Q: A glutamate on one of the target's helices stands out at this site, hydrogen-bonded by two neighbouring serines of a nanobody. The target is listed as recombinase RecA from Ursidibacter maritimus, possibly just one domain of it.

The target sequence: MKKFLTVFALTAGFSANVMAADFPKVCEEYFELAAEWLEKSGQQGEVQKAALDVIKQQFAEVPKDAQEEACKQALVEIKKALGK

The starting nanobody: QVQLVETGGGLVQPGGSLRLSCAASGFTGGKPFHGWARQVPGKGLEWVSYILSSGKIKYQDSVKGRFTISRDNAKSTVYLQMNSLKPEDTAVYYCATLYIDVSGGTYSVSWGQGTQVTVSS

Predicted complex (target, then binder):
Amino acid sequence: MKKFLTVFALTAGFSANVMAADFPKVCEEYFELAAEWLEKSGQQGEVQKAALDVIKQQFAEVPKDAQEEACKQALVEIKKALGK
Amino acid sequence: QVQLVETGGGLVQPGGSLRLSCAASGFTGGKPFHGWARQVPGKGLEWVSYILSSGKIKYQDSVKGRFTISRDNAKSTVYLQMNSLKPEDTAVYYCATLYIDVSGGTYSVSWGQGTQVTVSS
Repeated sequence: MKKFLTVFALTAGFSANVMAADFPKVCEEYFELAAEWLEKSGQQGEVQKAALDVIKQQFAEVPKDAQEEACKQALVEIKKALGK
Repeated sequence: QVQLVETGGGLVQPGGSLRLSCAASGFTGGKPFHGWARQVPGKGLEWVSYILSSGKIKYQDSVKGRFTISRDNAKSTVYLQMNSLKPEDTAVYYCATLYIDVSGGTYSVSWGQGTQVTVSS
């Protein structure tokens, strides 16, 4: 019960189930930066949510260790794109 | 966009061997994840073997010692050598890849159409 409420409160732009249980920590960090990048590209609200959902669906199709490696690479690229 | 074509499935007797091939076209940059999953009748999709982008190789416990995954980067092809096949290995085998498509905000997974492996007397 508490975990569902916490996840709903923290993930206004994402599915509540996605944030709590399913992705490596490095992927959660990547998803936060991806949301920032989309906002800078002019994508907000429902458009941003749809884009993030597609990204998460792609990662969810592969094993957890593959997700972690992909997210580590994605973090490097997204930080570069954001000037960080 | 990456397209995947599996070949090498078929009907084989228990104890036999098959070699599956997954030829990729479209994307050639980097070292993406490549893997084989299978749909066993009456069960969901399960991962059999895969090569991580780091080059590390993983096998499902039930196939260790019998199956070998390999990759030929020059041909953009991933193989699954299946030895000592058992009736429980009967499934549709799918190959998949996860790669970074363009700038850092985009990812794609591509799945092949699947190839049937049947292990029966």

How do the two meet?

A: Every structure and binding outcome here is predicted rather than measured. Numbering runs sequentially along each chain, with no antibody scheme. That glutamate is the target's Glu69, held by Ser53 and Ser54 of CDR2, while the binder's Tyr50 and Lys58 engage target Asp65. The binder's Phe33, Trp47 and Leu98 gather around target Val62, and its Tyr107 rests on target Phe59 and Ala74.

Q: The first trial puts tyrosine in place of Leu52 and alanine in place of Ser53, in CDR2. The leucine lies against target Asp65, Ala66 and Glu69, and the serine hydrogen-bonds to Glu69 and Gln73. How does this variant fare against the start?

A: It is predicted to fare far worse, with no reliable placement on the target. Losing the serine hydroxyl or crowding the helix with a ring could each be responsible.

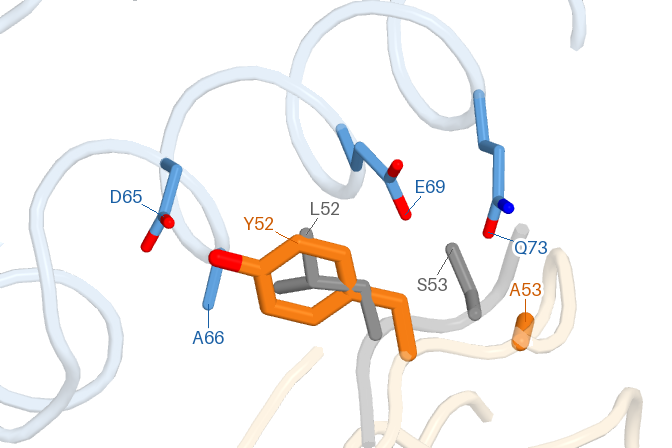
Tyrosine in place of Leu52 and alanine in place of Ser53, overlaid on the earlier pose, with old side chains gray, new ones orange, and target Asp65, Ala66, Glu69 and Gln73 blue. Each close-up shows one of several predicted models, with close polar atoms joined by dashes; the text counts only contacts that most of the models share.

Q: Take histidine in place of Ser54, which bonds to target Glu69, and leucine in place of CDR3's Gly105, which grazes target Tyr30 and Ile78. Is binding better or worse?

A: Better, by prediction, making this the best design so far. The pose shifts, and Leu105 nestles against target Trp37, Glu77, Ile78 and Ala81, with a backbone hydrogen bond to Tyr30. His54 has no lasting contact. Covering that largely hydrophobic patch is the likely gain, though the mutations are not tested separately.

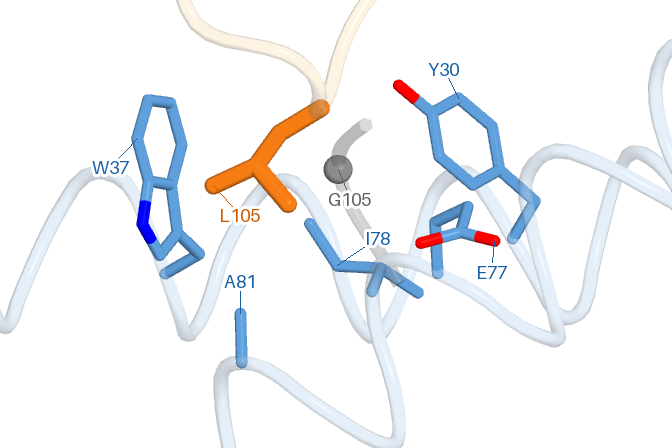
Leucine in place of Gly105, with target Tyr30, Trp37, Glu77, Ile78 and Ala81.

Q: Building on that, what does isoleucine in place of Gly30 do? This CDR1 glycine has no consistent target contact.

A: It weakens predicted binding. Ile30 reaches target Gln73 and Glu77, but the binder shifts, losing Ser53's backbone bond to target Glu69 and Leu105's contact with target Ala81. The added contacts apparently do not repay the disturbance.

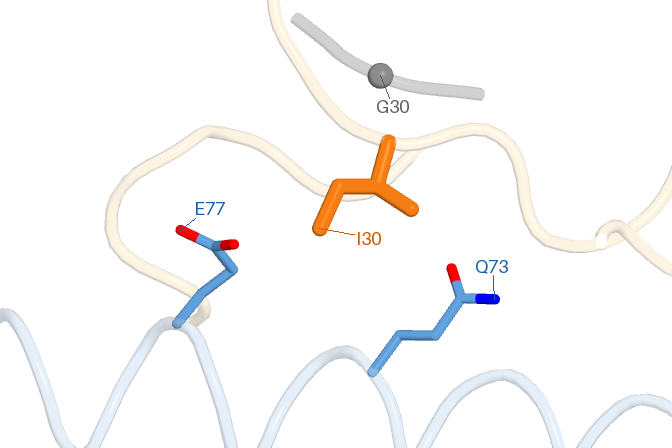
Isoleucine in place of Gly30, with target Gln73 and Glu77.

Q: Leu98 in CDR3 sits against target Phe59 and Val62. In what direction, if any, would valine in its place move binding?

A: Sharply downward in the prediction, which yields no dependable pose. Valine is hydrophobic too, but shorter and branched nearer the backbone, so this spot probably needs leucine's reach or shape.

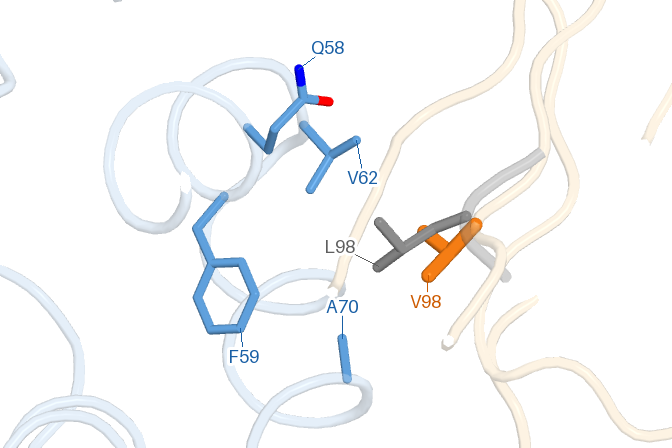
Valine in place of Leu98, with target Gln58, Phe59, Val62 and Ala70.

Q: In CDR3, Thr106 touches target Ile55, while Val109 touches target Gln58 and Glu61 and makes a backbone bond to Gln58. Would leucine in place of each bind weaker or stronger?

A: Weaker is the expectation. Leu106 adds target Ala34, Trp37 and Leu38, but the pose moves. Leu109 keeps only its packing against Gln58, and Leu105 loses its bond to target Tyr30 and its contact with Glu77. The extra bulk may displace the loop.

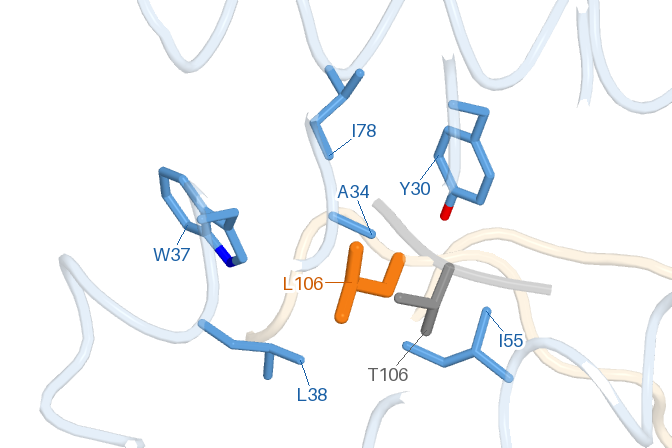
Leucine in place of Thr106, with target Ala34, Trp37, Leu38 and Ile55.

Q: How does CDR2 fare with lysine in place of Ser53, a partner of target Glu69, and asparagine in place of Lys58, which forms a salt bridge with target Asp65?

A: It fares worse, as modelled. Lys53 keeps the backbone bond to Glu69 and bonds to target Gln73, but forms no salt bridge. Asn58 offers Asp65 only a hydrogen bond, so the lost charge pair is a plausible cost.

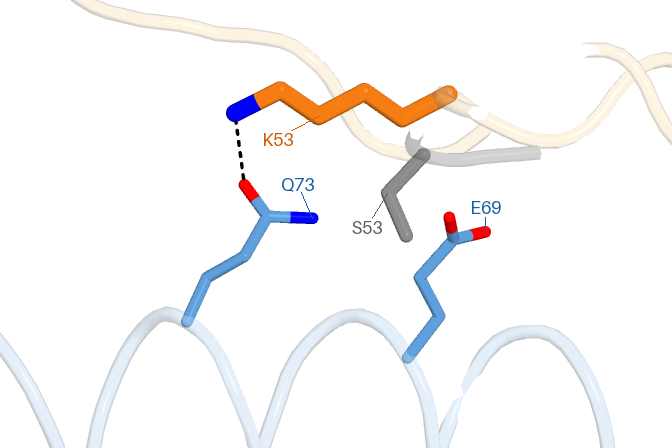
Lysine in place of Ser53, with target Glu69 and Gln73.

Q: Tyr50 in CDR2 lies on target Pro63 and Asp65, hydrogen-bonding to the latter, and Leu98 meets target Phe59 and Val62. Does phenylalanine in place of Tyr50, with isoleucine in place of Leu98, leave binding better or worse?

A: Far worse, by prediction, and no trustworthy complex emerges. Both mutations look conservative, yet one removes a bonding hydroxyl and the other branches near the backbone, as valine does. Either could matter.

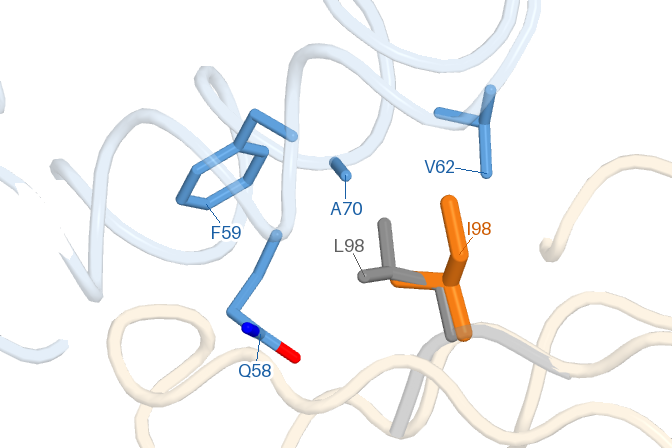
Isoleucine in place of Leu98, overlaid on the earlier pose, with target Gln58, Phe59, Val62 and Ala70.

Q: What does phenylalanine in place of both Pro32 and Leu105 do? The CDR1 proline touches target Ala70, and the leucine covers the target's Trp37 patch.

A: It greatly weakens computed binding and leaves the pose uncertain. One or both rings may be too large, and replacing proline could also loosen CDR1.

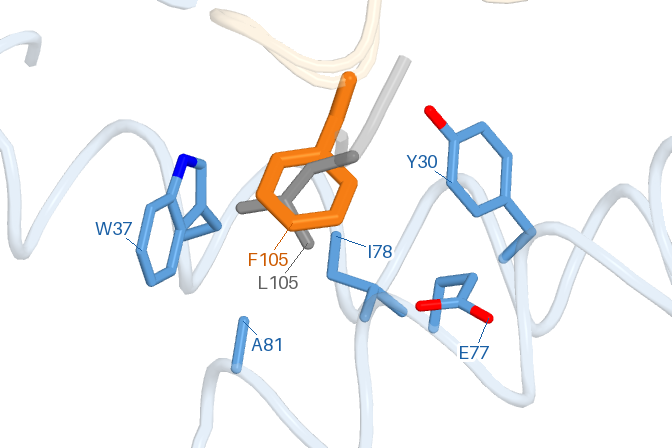
Phenylalanine in place of Leu105, with target Tyr30, Trp37, Glu77, Ile78 and Ala81.

Q: Phe33 in CDR1 covers target Val62, Pro63 and Ala66, and Val109 lies along target Gln58 and Glu61. Which way would binding move with leucine in place of Phe33 and alanine in place of Val109?

A: Steeply downward, the prediction says, without a convincing pose. Both side chains shrink, which probably leaves too little nonpolar surface against the target.

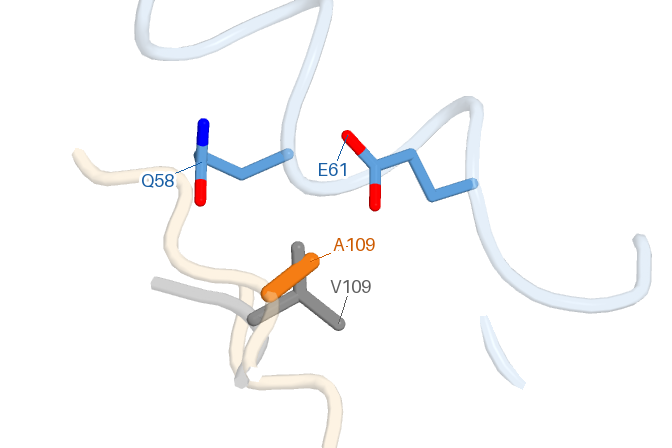
Alanine in place of Val109, overlaid on the earlier pose, with target Gln58 and Glu61.

Q: Consider asparagine in place of Tyr50, on target Pro63 and Asp65, and histidine in place of Val109, on target Gln58 and Glu61. Weaker or stronger?

A: Much weaker is the prediction, with no settled binding arrangement. Asparagine can hydrogen-bond but lacks tyrosine's ring and reach, while histidine may fit poorly in valine's space.

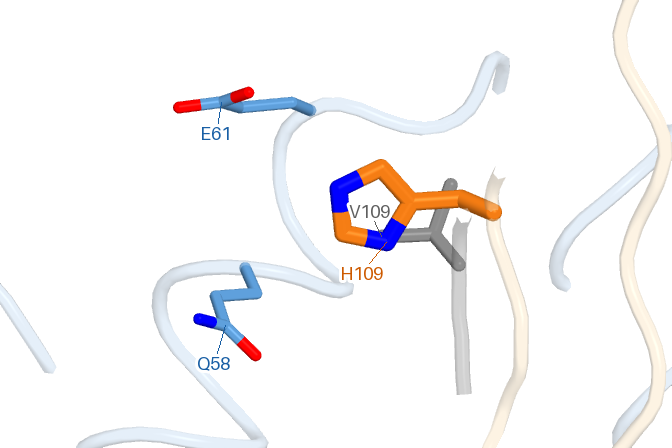
Histidine in place of Val109, with target Gln58 and Glu61.

Q: How does the binder fare with glycine in place of that same Tyr50 and methionine in place of Leu105, beside target Trp37?

A: It fares far worse in the modelling, and its position on the target is unresolved. Glycine removes the whole side chain that meets Pro63 and Asp65, a likely cost, so methionine cannot be judged on its own.

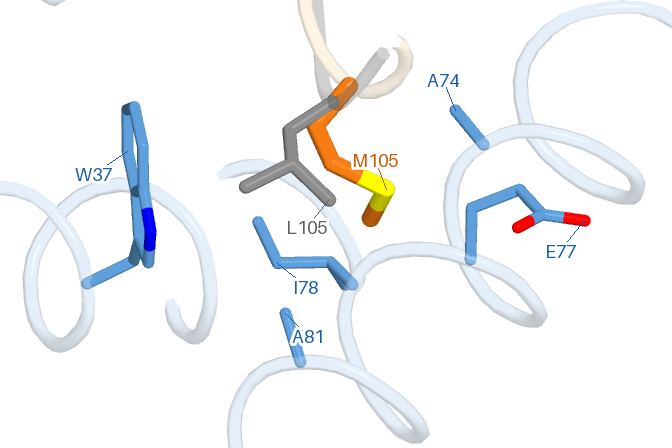
Methionine in place of Leu105, overlaid on the earlier pose, with target Trp37, Ala74, Glu77, Ile78 and Ala81.

Q: Pro32 touches target Ala70, and Lys58 pairs with target Asp65. Is binding better or worse with aspartate in place of Pro32 and arginine in place of Lys58?

A: Worse, as computed. Arg58 preserves the salt bridge, but Asp32 finds no stable partner, and Ser53 loses its backbone bond to target Glu69. An added negative charge may be unwelcome near this acidic helix.

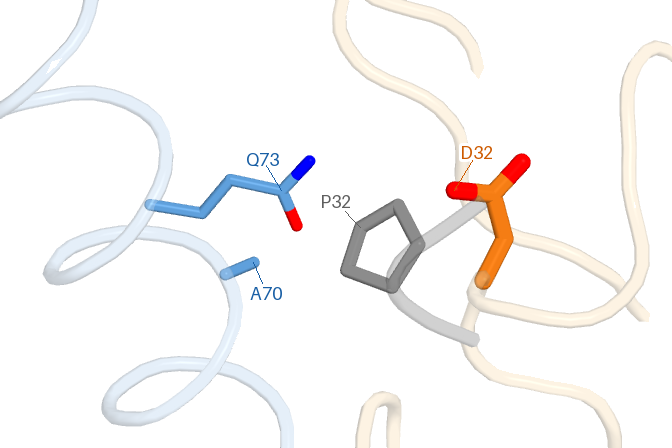
Aspartate in place of Pro32, with target Ala70 and Gln73.

Q: Ser103 in CDR3 makes no persistent contact with the target. What does aspartate in its place do?

A: It strengthens predicted binding, and joins His54 and Leu105 in the best design so far. Asp103 rests against target Trp37. This mutation alone earns the credit, though without a salt bridge the contacts only partly explain why.

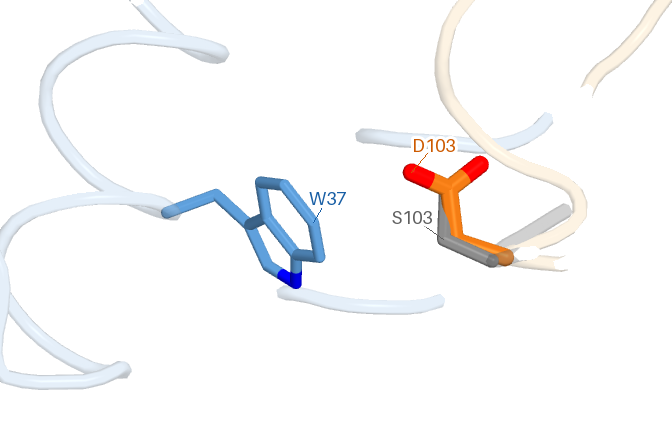
Aspartate in place of Ser103, with target Trp37.

Q: His54 now just brushes target Glu69, and Thr106 touches target Ile55. Where would serine in place of His54 and leucine in place of Thr106 move binding?

A: Downward, in the prediction. Ser54 regains its hydrogen bonds to Glu69, but Leu106 only skims the target, and Val109 loses target Glu61. The losses in CDR3 seem to outweigh the restored bonds.

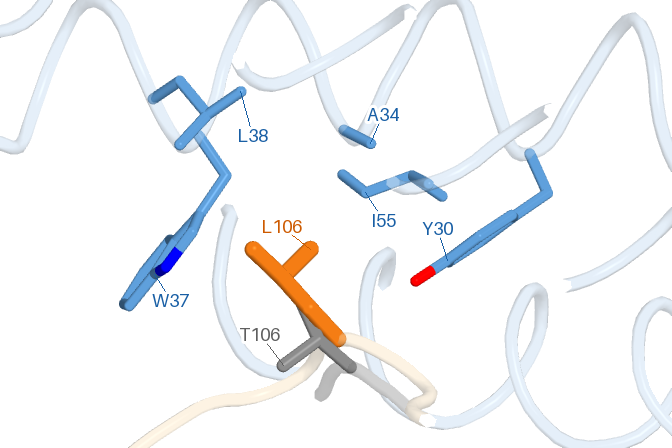
Leucine in place of Thr106, with target Tyr30, Ala34, Trp37, Leu38 and Ile55.

Q: With His54 near target Glu69 and Asp103 on target Trp37, would threonine in place of the first and glutamate in place of the second bind weaker or stronger?

A: Much weaker, as modelled. Thr54 hydrogen-bonds to Glu69, but Glu103 holds no regular contact, and Leu105 loses target Ile78. Glutamate keeps aspartate's charge, so side-chain length may matter at 103, although threonine could share the blame.

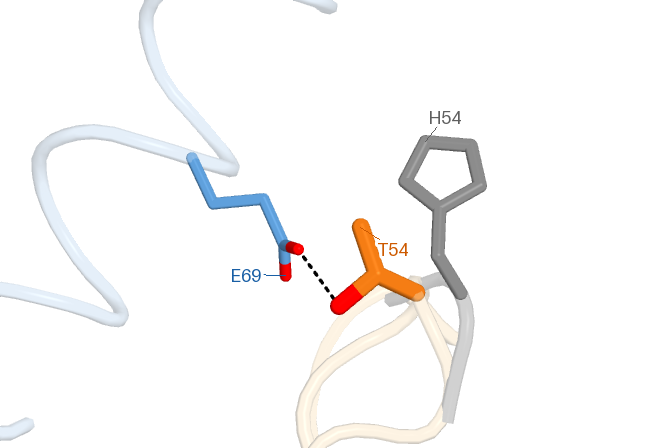
Threonine in place of His54, with target Glu69.

Q: How does serine in place of His54, at the edge of target Glu69, fare alongside leucine in place of Ile100, a CDR3 residue with no sustained target contact?

A: It is predicted to fare better, and both mutations are carried forward. Ser54 bonds to Glu69 through backbone and side chain, and Leu52 regains its contact there, while Pro32 leaves target Ala70. Leu100 still has no regular partner. The restored bonds are a plausible reason, but an indirect effect of Leu100 remains possible.

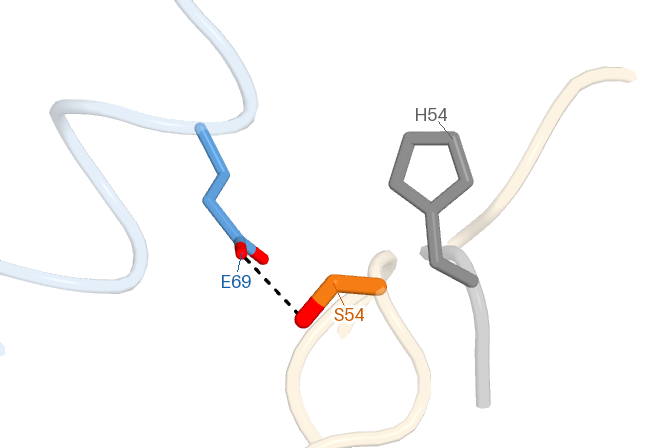
Serine in place of His54, with target Glu69.

Q: Pro32 now lacks a steady partner, while Thr106 hydrogen-bonds to target Lys3 and touches Ile55. Does leucine in place of each leave binding better or worse?

A: Far worse, by prediction. Leu32 reaches target Ala70 and Gln73, and Leu106 keeps Ile55 but loses the Lys3 bond. The pose shifts, separating the binder's Leu52, Leu98 and Leu105 from target Asp65, Gln58 and Glu77, respectively. Added bulk again seems to unsettle existing contacts.

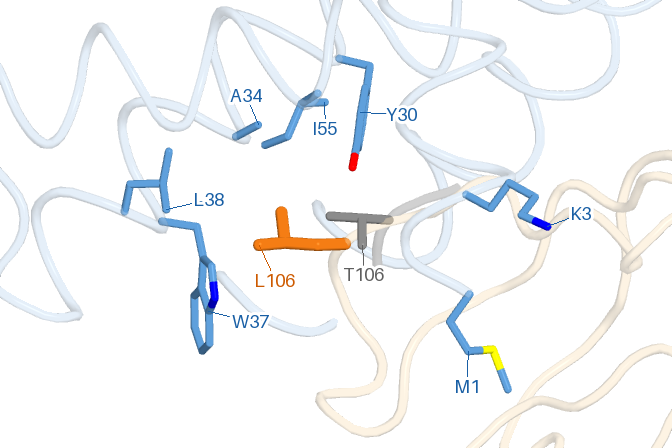
Leucine in place of Thr106, with target Lys3, Tyr30, Trp37 and Ile55.

Q: Which design comes out best overall?

A: The one with leucine in place of Ile100, aspartate in place of Ser103 and leucine in place of Gly105, with position 54 back to serine. It is predicted to bind far better than the start, and its interface is modelled with confidence.

Its sequence: QVQLVETGGGLVQPGGSLRLSCAASGFTGGKPFHGWARQVPGKGLEWVSYILSSGKIKYQDSVKGRFTISRDNAKSTVYLQMNSLKPEDTAVYYCATLYLDVDGLTYSVSWGQGTQVTVSS

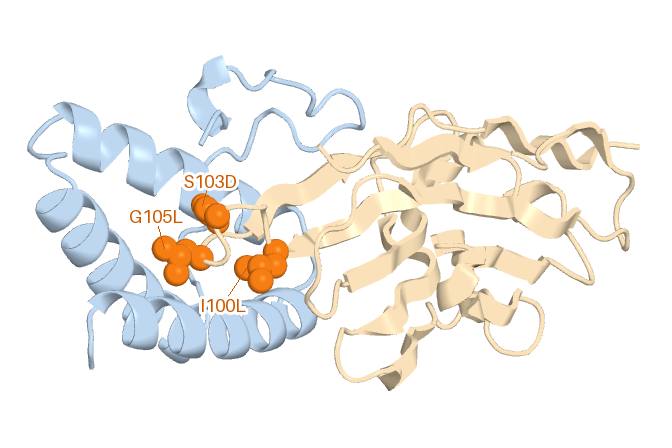
The whole final complex, with the target pale blue, the binder pale orange, and side chains that differ from the start as orange spheres.

Q: What does this target want from a binder?

A: The predictions favor polar partners for its acidic residues: small serines at binder positions 53 and 54 for target Glu69, and Tyr50 with a positive Lys58 for target Asp65. They favor fitted hydrophobic side chains around target Phe59, Val62 and Pro63, supplied by the binder's Phe33, Trp47, Leu98 and Tyr107, with Val109 alongside target Gln58. Elsewhere in CDR3, they favor leucine at 105 for the target's Trp37 patch, a small polar threonine at 106, and aspartate at 103, whose contact moves from target Trp37 to Met1 in the final model.

They disfavor shortening the binder's Leu98 to valine or enlarging its Gly30 to isoleucine. Every variant replacing its Pro32, Tyr50, Thr106 or Val109 also loses ground, though always with a second mutation present. Above all, they argue against bulk that gains new contacts by displacing those already in place.